# A nanobody against an S-protein homolog from Erythranthe guttata

Let's begin with the surface our nanobody covers on this S-protein homolog from Erythranthe guttata. It takes in several short stretches of strand and the loops beside them, with an exposed glycine, some acidic side chains, and a run of tyrosine, proline, proline and glutamine.

Here is the target: MASEKRKCIITPKYTIYVANSLPSDSPQLRLHCASKDDDLGFHNLTTGQIFKWDFCNSYIQNTLFFCHLWWGSKDRAFVVFSSKHRNECFSHSCYWEADPEGILFDGVYPPQILVKYYDWKNASGI

And here is the starting binder: DVQLQASGGGSVQAGGSLRLSCVASQNIRTFLTMGWYRQVPGSQRERVALIKGEKLLYAGSVEGRFTISRDNAKNSIYLQMNNLKPEDSAVYYCRALGDMIYWGQGTQVTVSS

Predicted structure:
């Protein structure tokens, strides 16, 4: 359902990127991203692939997207965008990259300086 | 189908120099970034140097000793590595970001003390 690009009339359009930079000889990256209003579904990425979507930040500044990423026996769920912290996404782009060391972030696209924001966790059996 | 081929690795004594090359199968002006990463067996990959437009970015551990450069006519980037130290020993990989992330095959650099 997110196949068409949106035009934002009043509020800025943001673009979120989630990229797989994991080794090609390891499990594929599985992700599930959603907000209150949009469920983007489950996706499997091969090494190098980038999942992206855009949206209009809400007029009342209450937009929140989260993603859950799985890599073999490891996973991590985290907030990929919050209107409260929108200033971290310079030029309205938020770039996240899955790497063996963890989940890296840069507020510009294309990224320049990736900073590790989260570690991988061992996937719960639950 | 994008291919990156890294070369120029080898063995050198501490204090020596090496020049790595990475040749792309397509026009490198189409990439958003290109750069070099390295990995010691049993450790994680680390970024060594990056080109983004006219910006050049380096890891702190190599700044002042390594220089990344680009030759658009040859569809290539290079890493000039001077004053090499044993801790620079690693497999070096070329990386490009275009419509997706592309990795080249590694080239081994070994610096003996």
């Amino acid at each position: 359902m997110a196949s068409e690009k949106r035009k934002c009339i009043i509020t800025p359009k943001y673009t979120i990127y989630v990229a797989n930079s994991l080794p090609s000889d390891s499990p594929q990256l599985r992700l599930h991203c959603a907000s209150k209003d949009d469920d983007l579904g489950f996706h499997n990425l091969t090494t190098g692939q980038i999942f992206k979507w855009d949206f209009c930040n809400s007029y009342i500044q209450n937009t929140l997207f989260f993603c859950h990423l799985w890599w073999g026996s490891k996973d991590r769920a985290f907030v990929v965008f919050s209107s409260k912290h929108r200033n971290e996404c310079f030029s309205h782009s938020c770039y996240w990259e899955a790497d063996p060391e963890g989940i890296l972030f840069d507020g510009v696209y294309p990224p320049q300086i990736l900073v590790k924001y989260y570690d991988w966790k061992n996937a719960s059996g639950i | 189908d994008v291919q990156l081929q890294a070369s120029g690795g080898g063995s050198v004594q501490a204090g020596g120099s090496l020049r790595l090359s990475c040749v792309a199968s397509q026009n490198i002006r189409t990439f958003l970034t290109m750069g070099w990463y390295r990995q010691v067996p049993g450790s994680q990959r680390e970024r060594v140097a990056l080109i983004k437009g006219e910006k050049l970015l380096y890891a702190g551990s190599v700044e002042g000793r390594f220089t990344i450069s680009r030759d658009n006519a040859k569809n290539s980037i290079y890493l000039q590595m001077n004053n090499l130290k044993p801790e620079d020993s690693a497999v070096y990989y070329c990386r490009a970001l275009g419509d997706m992330i592309y990795w080249g095959q590694g080239t081994q650099v070994t610096v003996s003390s």

We number each chain sequentially, without an antibody scheme. Every structure and binding effect we discuss comes from computation, not from experiment.

At the start, the binder's CDR1 and CDR2 lie against the target's Y109 to Q112 loop. CDR3 reaches from that loop across to target G48 and Q49, and its R95 forms a salt bridge with target E97. Each variant adds mutations to the parent, meaning the best design so far.

## The contact at G48 and the proline loop

In this binder, I101→Y is predicted to reduce binding sharply. The CDR3 isoleucine rests against target G48, and their backbones share a hydrogen bond. With tyrosine, the model cannot place the binder reliably. Glycine allows a very close approach, and a large ring may prevent it.

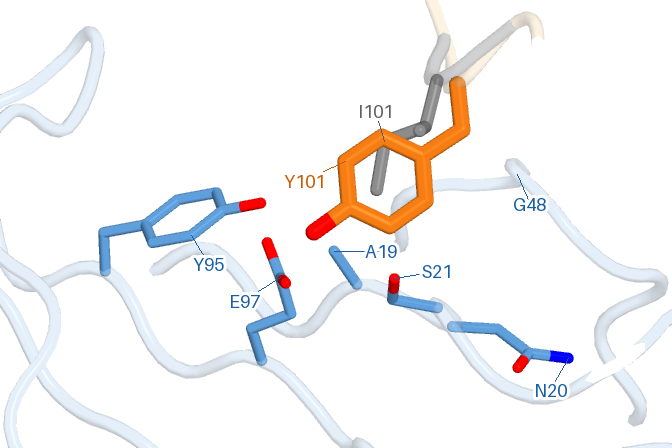
I101→Y is overlaid on the parent's pose near target G48, Y95 and E97, with the old side chain gray, the new one orange and target residues blue. Dashes in these pictures mark polar contacts in a single prediction; the text follows the consensus of the predictions, so the two can differ.

The predicted consequence of L32→D is greatly weakened binding. This CDR1 leucine covers target Y109 and P110, and with aspartate no dependable pose emerges. Those rings offer a largely nonpolar surface, which probably cannot repay the cost of stripping water from a carboxylate.

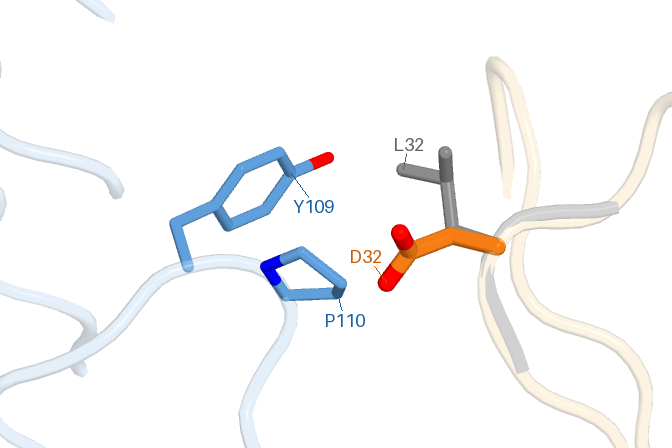
L32→D is overlaid on the parent's pose beside target Y109 and P110.

Provided K52→V is present, we expect the binder's hold to tighten. In CDR2, the lysine touches target P110 and Q112, hydrogen bonding to the backbone of the first and also to the second. Valine keeps only the packing against Q112, so lost hydrogen bonds need not mean a poorer design. Perhaps a compact side chain settles here more easily than a flexible, charged one. This variant becomes the parent.

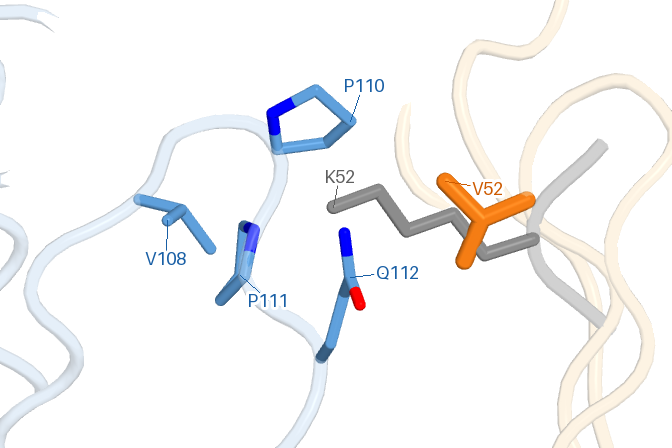
K52→V is shown with target P110, P111 and Q112.

At first pass, L32→I + L97→F seems neutral for predicted binding. Isoleucine at 32 keeps target P110 but loses Y109. In CDR3, phenylalanine retains the leucine's contacts with target Y109, P110 and P111 and adds I50 and Y95. Elsewhere, binder I101 gains contact with target E97, and binder W103 hydrogen bonds to target S21. Gains and losses may cancel, and we keep the parent.

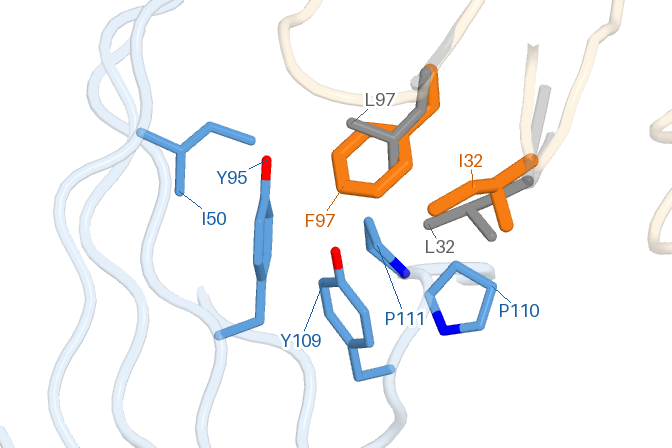
L32→I + L97→F is shown among target I50, Y95, Y109, P110 and P111.

## Around Y109, P110 and Q112

Predicted binding after G98→K is better than the parent's. Both glycine and lysine at this CDR3 position only graze target Y109, and binder L97 actually loses its contact with P110. The contacts don't explain the gain, but the lysine goes forward.

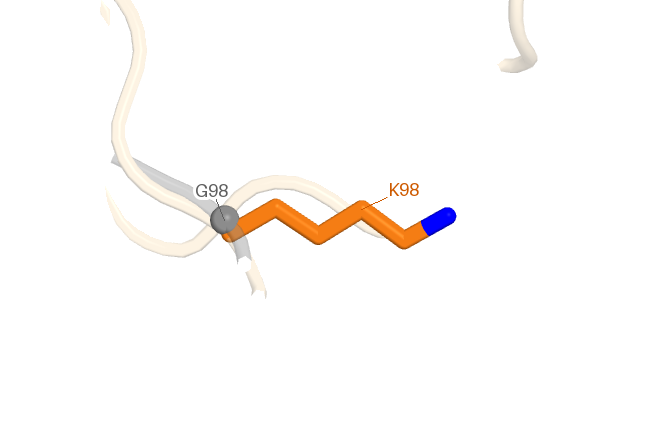
G98→K is shown with no target residue near enough to draw.

With V52→Y, modelled binding falls steeply. Tyrosine packs against target Q112, as valine does, and adds a hydrogen bond to it. Binder L97 regains P110, but binder K55 loses its own hydrogen bond to Q112. Both lysine and tyrosine at 52 bond to that glutamine, yet valine beats them, which suggests that small size matters more here. Valine stays.

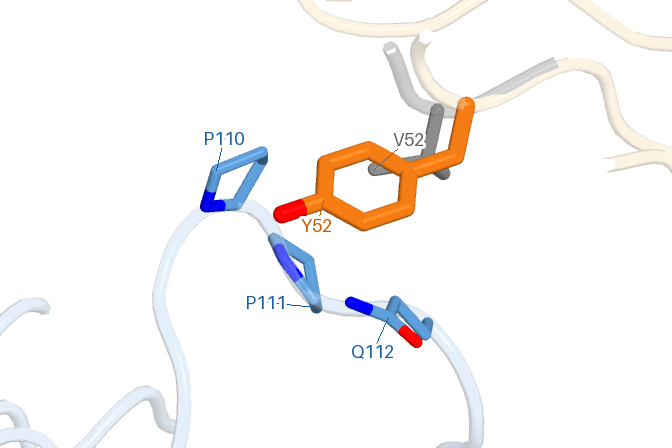
V52→Y is shown beside target P110, P111 and Q112.

For L32→I alone, the computed consequence is weaker binding. Again isoleucine touches target P110 and misses Y109, presumably because branching close to the backbone changes its reach. This hints that L97→F offsets a loss in the earlier pair, although the parent has since changed and we never see phenylalanine on its own.

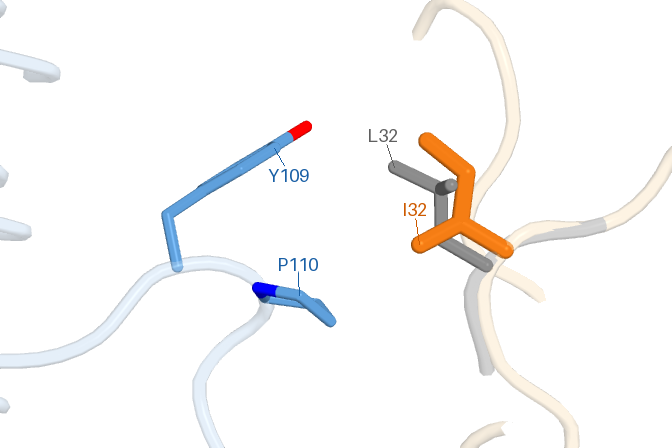
L32→I is shown against target Y109 and P110.

With T33→S + L56→K in place, the hold is expected to tighten. In CDR1, serine gives up the threonine's contact with target P110. In CDR2, neither leucine nor lysine at 56 touches the target consistently. Meanwhile, binder L97 recovers P110, and framework R45 gains a hydrogen bond to target S21. The binder may be seating itself a little differently, but we cannot credit either mutation separately. Both join the parent.

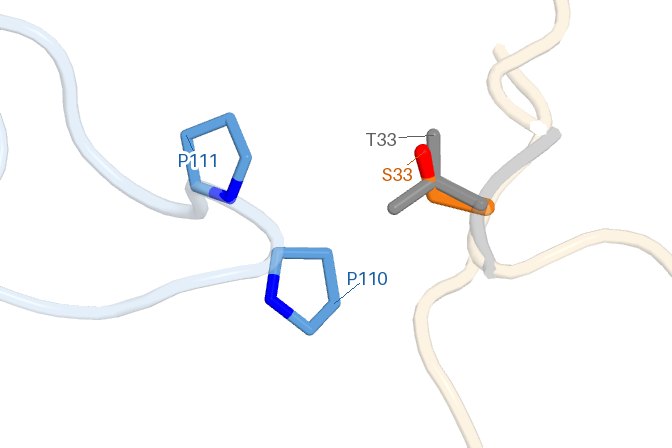
T33→S, one mutation of the pair, is shown near target P110 and P111.

## The G48 strand and the loop beside it

Next, M100→V + I101→Y looks very damaging to predicted binding. In the parent, these CDR3 neighbors cover target G48 and Q49; in the variant, the binder finds no convincing position. Tyrosine at 101 has that effect by itself in the starting design, so we learn little about the valine.

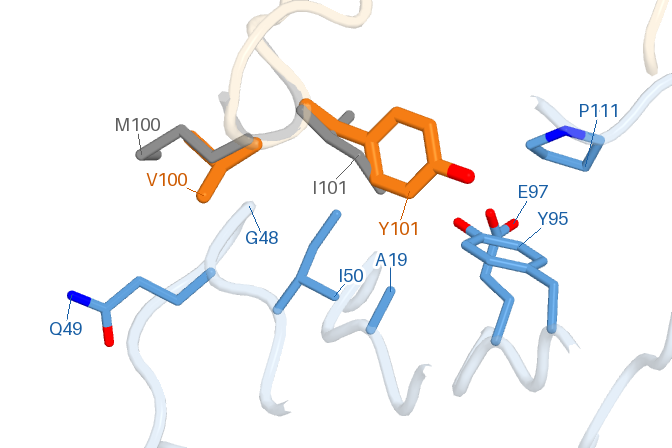
M100→V + I101→Y is overlaid on the parent's pose near target G48, Q49 and I50.

After L32→Y, computed binding is far worse than the parent's. Tyrosine touches target Y109 and P110 just as leucine does, so the contacts alone don't account for the drop. Taken with aspartate and isoleucine, it suggests a site sensitive to shape as well as nonpolar character.

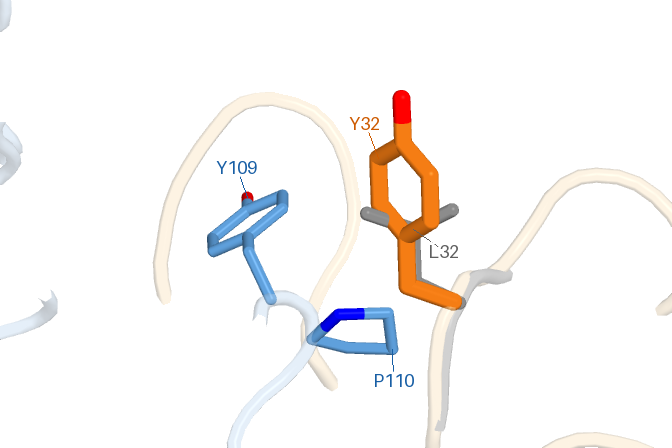
L32→Y is shown against target Y109 and P110.

Introducing L50→M + M100→T is predicted to cut binding severely. The CDR2 leucine normally lies against target Q112, and the CDR3 methionine against G48 and Q49. With two separate patches altered, the pose becomes uncertain, and either mutation could be responsible.

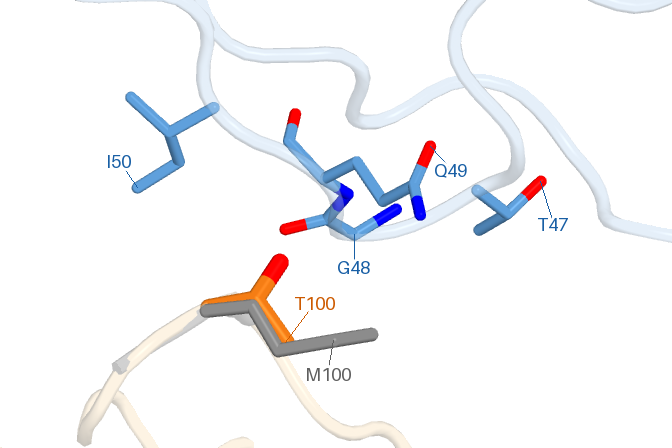
M100→T, one mutation of the pair, is overlaid on the parent's pose beside target G48 and Q49.

The expected result of L50→E is much weaker binding. Glutamate fails to maintain the leucine's packing on target Q112, and binder R45 loses a hydrogen bond to target S21. Glutamine is polar, but its methylenes and flat amide also offer a packing surface. A charged neighbor here probably prefers water.

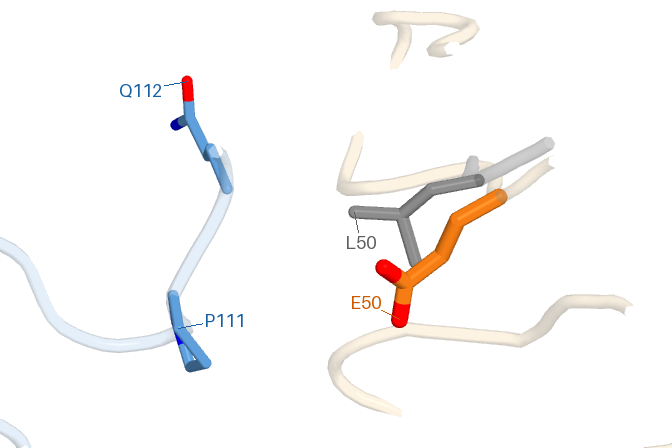
L50→E is shown near target P111 and Q112.

If we make I101→M, the modelled hold loosens dramatically. We can no longer trust the pose, or with it the packing and backbone hydrogen bond at target G48. Since methionine is also hydrophobic, greasiness is apparently not enough. Isoleucine's branched shape favors an extended backbone, which may support that bond.

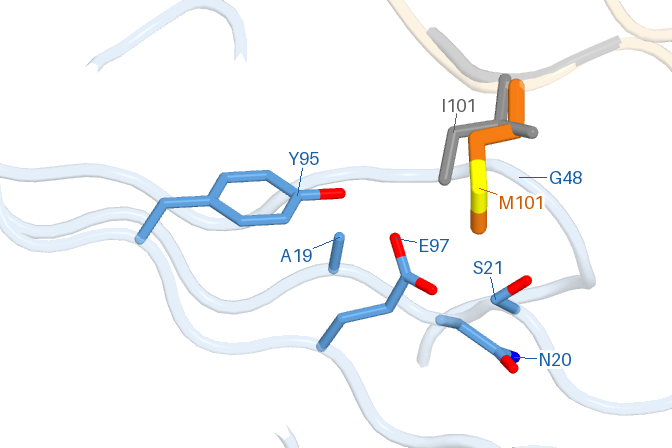
I101→M is overlaid on the parent's pose near target G48, Y95 and E97.

On our predictions, L50→Y + I101→K seems to hurt binding badly. The pair replaces the residues lying on target Q112 and G48, and no reliable complex results. You might expect lysine to benefit from target E97 and D99 nearby, but we see no sign of a rescue, and we cannot divide the blame.

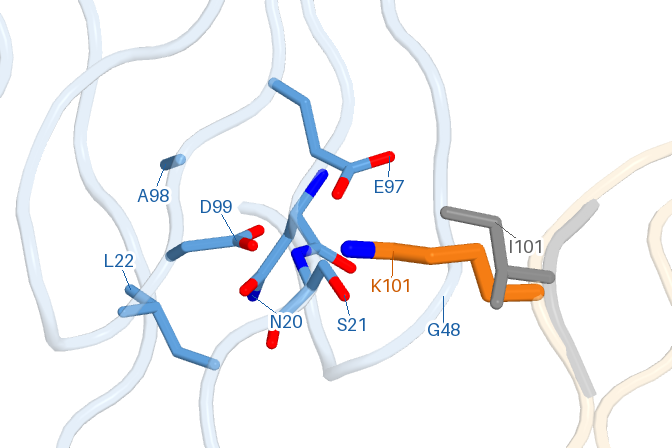
I101→K, one mutation of the pair, is overlaid on the parent's pose near target G48, E97 and D99.

Predicted binding after L57→V + I101→Q is far below the parent's. The first mutation shortens a CDR2 side chain resting on target Q112, and the second puts a polar one at the G48 contact. Again the binder's placement is uncertain. Given the other changes at 101, glutamine is a plausible culprit, though this pair cannot establish it.

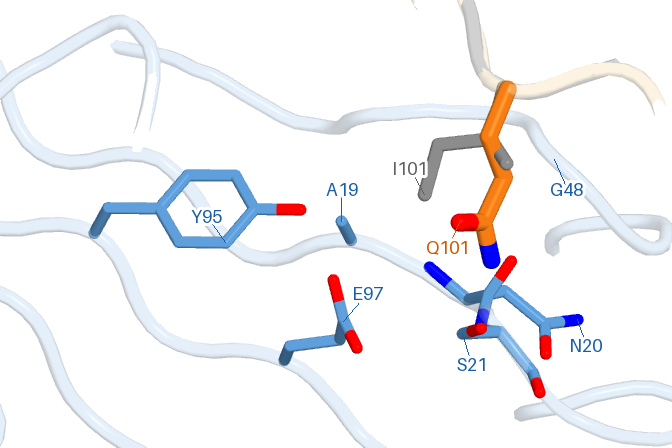
I101→Q, one mutation of the pair, is overlaid on the parent's pose near target G48, Y95 and E97.

In this binder, M100→Y reduces computed binding a great deal. Tyrosine preserves the methionine's contacts with target G48 and Q49, but binder R45 loses a hydrogen bond to target S21. A rigid ring may fit the strand less well and shift the binder slightly. The parent stands.

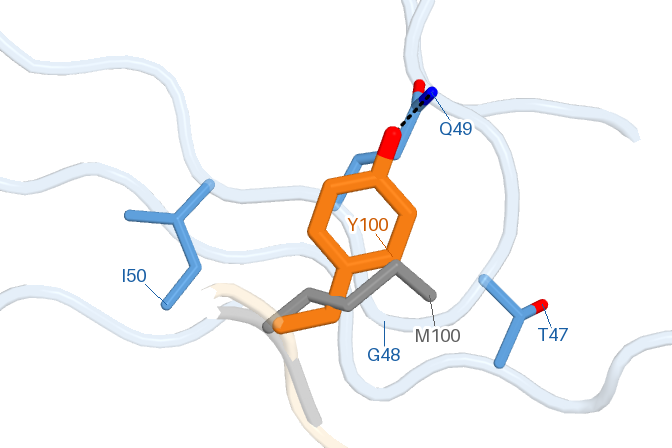
M100→Y is shown along target T47, G48, Q49 and I50.

## What this surface asks of a binder

Our best design carries T33→S + K52→V + L56→K + G98→K. It is predicted to bind far better than the start, with a confidently modelled interface.

Here is its sequence: DVQLQASGGGSVQAGGSLRLSCVASQNIRTFLSMGWYRQVPGSQRERVALIVGEKKLYAGSVEGRFTISRDNAKNSIYLQMNNLKPEDSAVYYCRALKDMIYWGQGTQVTVSS

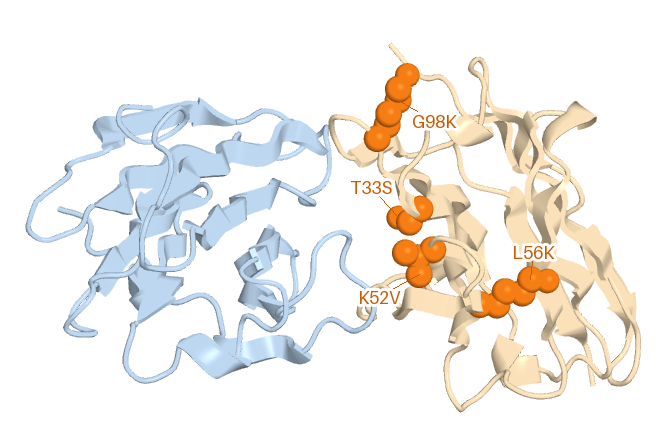
The final complex shows the target in pale blue, the binder in pale orange and the changed side chains as orange spheres.

So what do the predictions favor? At the target's G48 strand, they favor binder I101, with its backbone hydrogen bond, and flexible M100 beside it. Over target Y109 and P110, they favor leucine at 32, accompanied by L97. Around target Q112, they favor modest aliphatic side chains: L50, a compact V52 and the original L57, with K55 supplying a hydrogen bond. Serine at 33 with lysine at 56, and lysine at 98, are favored too, although they make little direct contact.

Polar contacts complete the modelled interface, though no variant mutates them. Binder R95 pairs with target E97, R45 engages S21 and D99, R47 bonds to the backbone of Q112, and Q44 rests against E101.

The predictions argue against acidic residues at 32 and 50, against tyrosine at 32, 52, 100 and 101, and even against the conservative swaps L32→I and I101→M. On this surface, they appear to reward a close fit more than added bulk or extra contacts.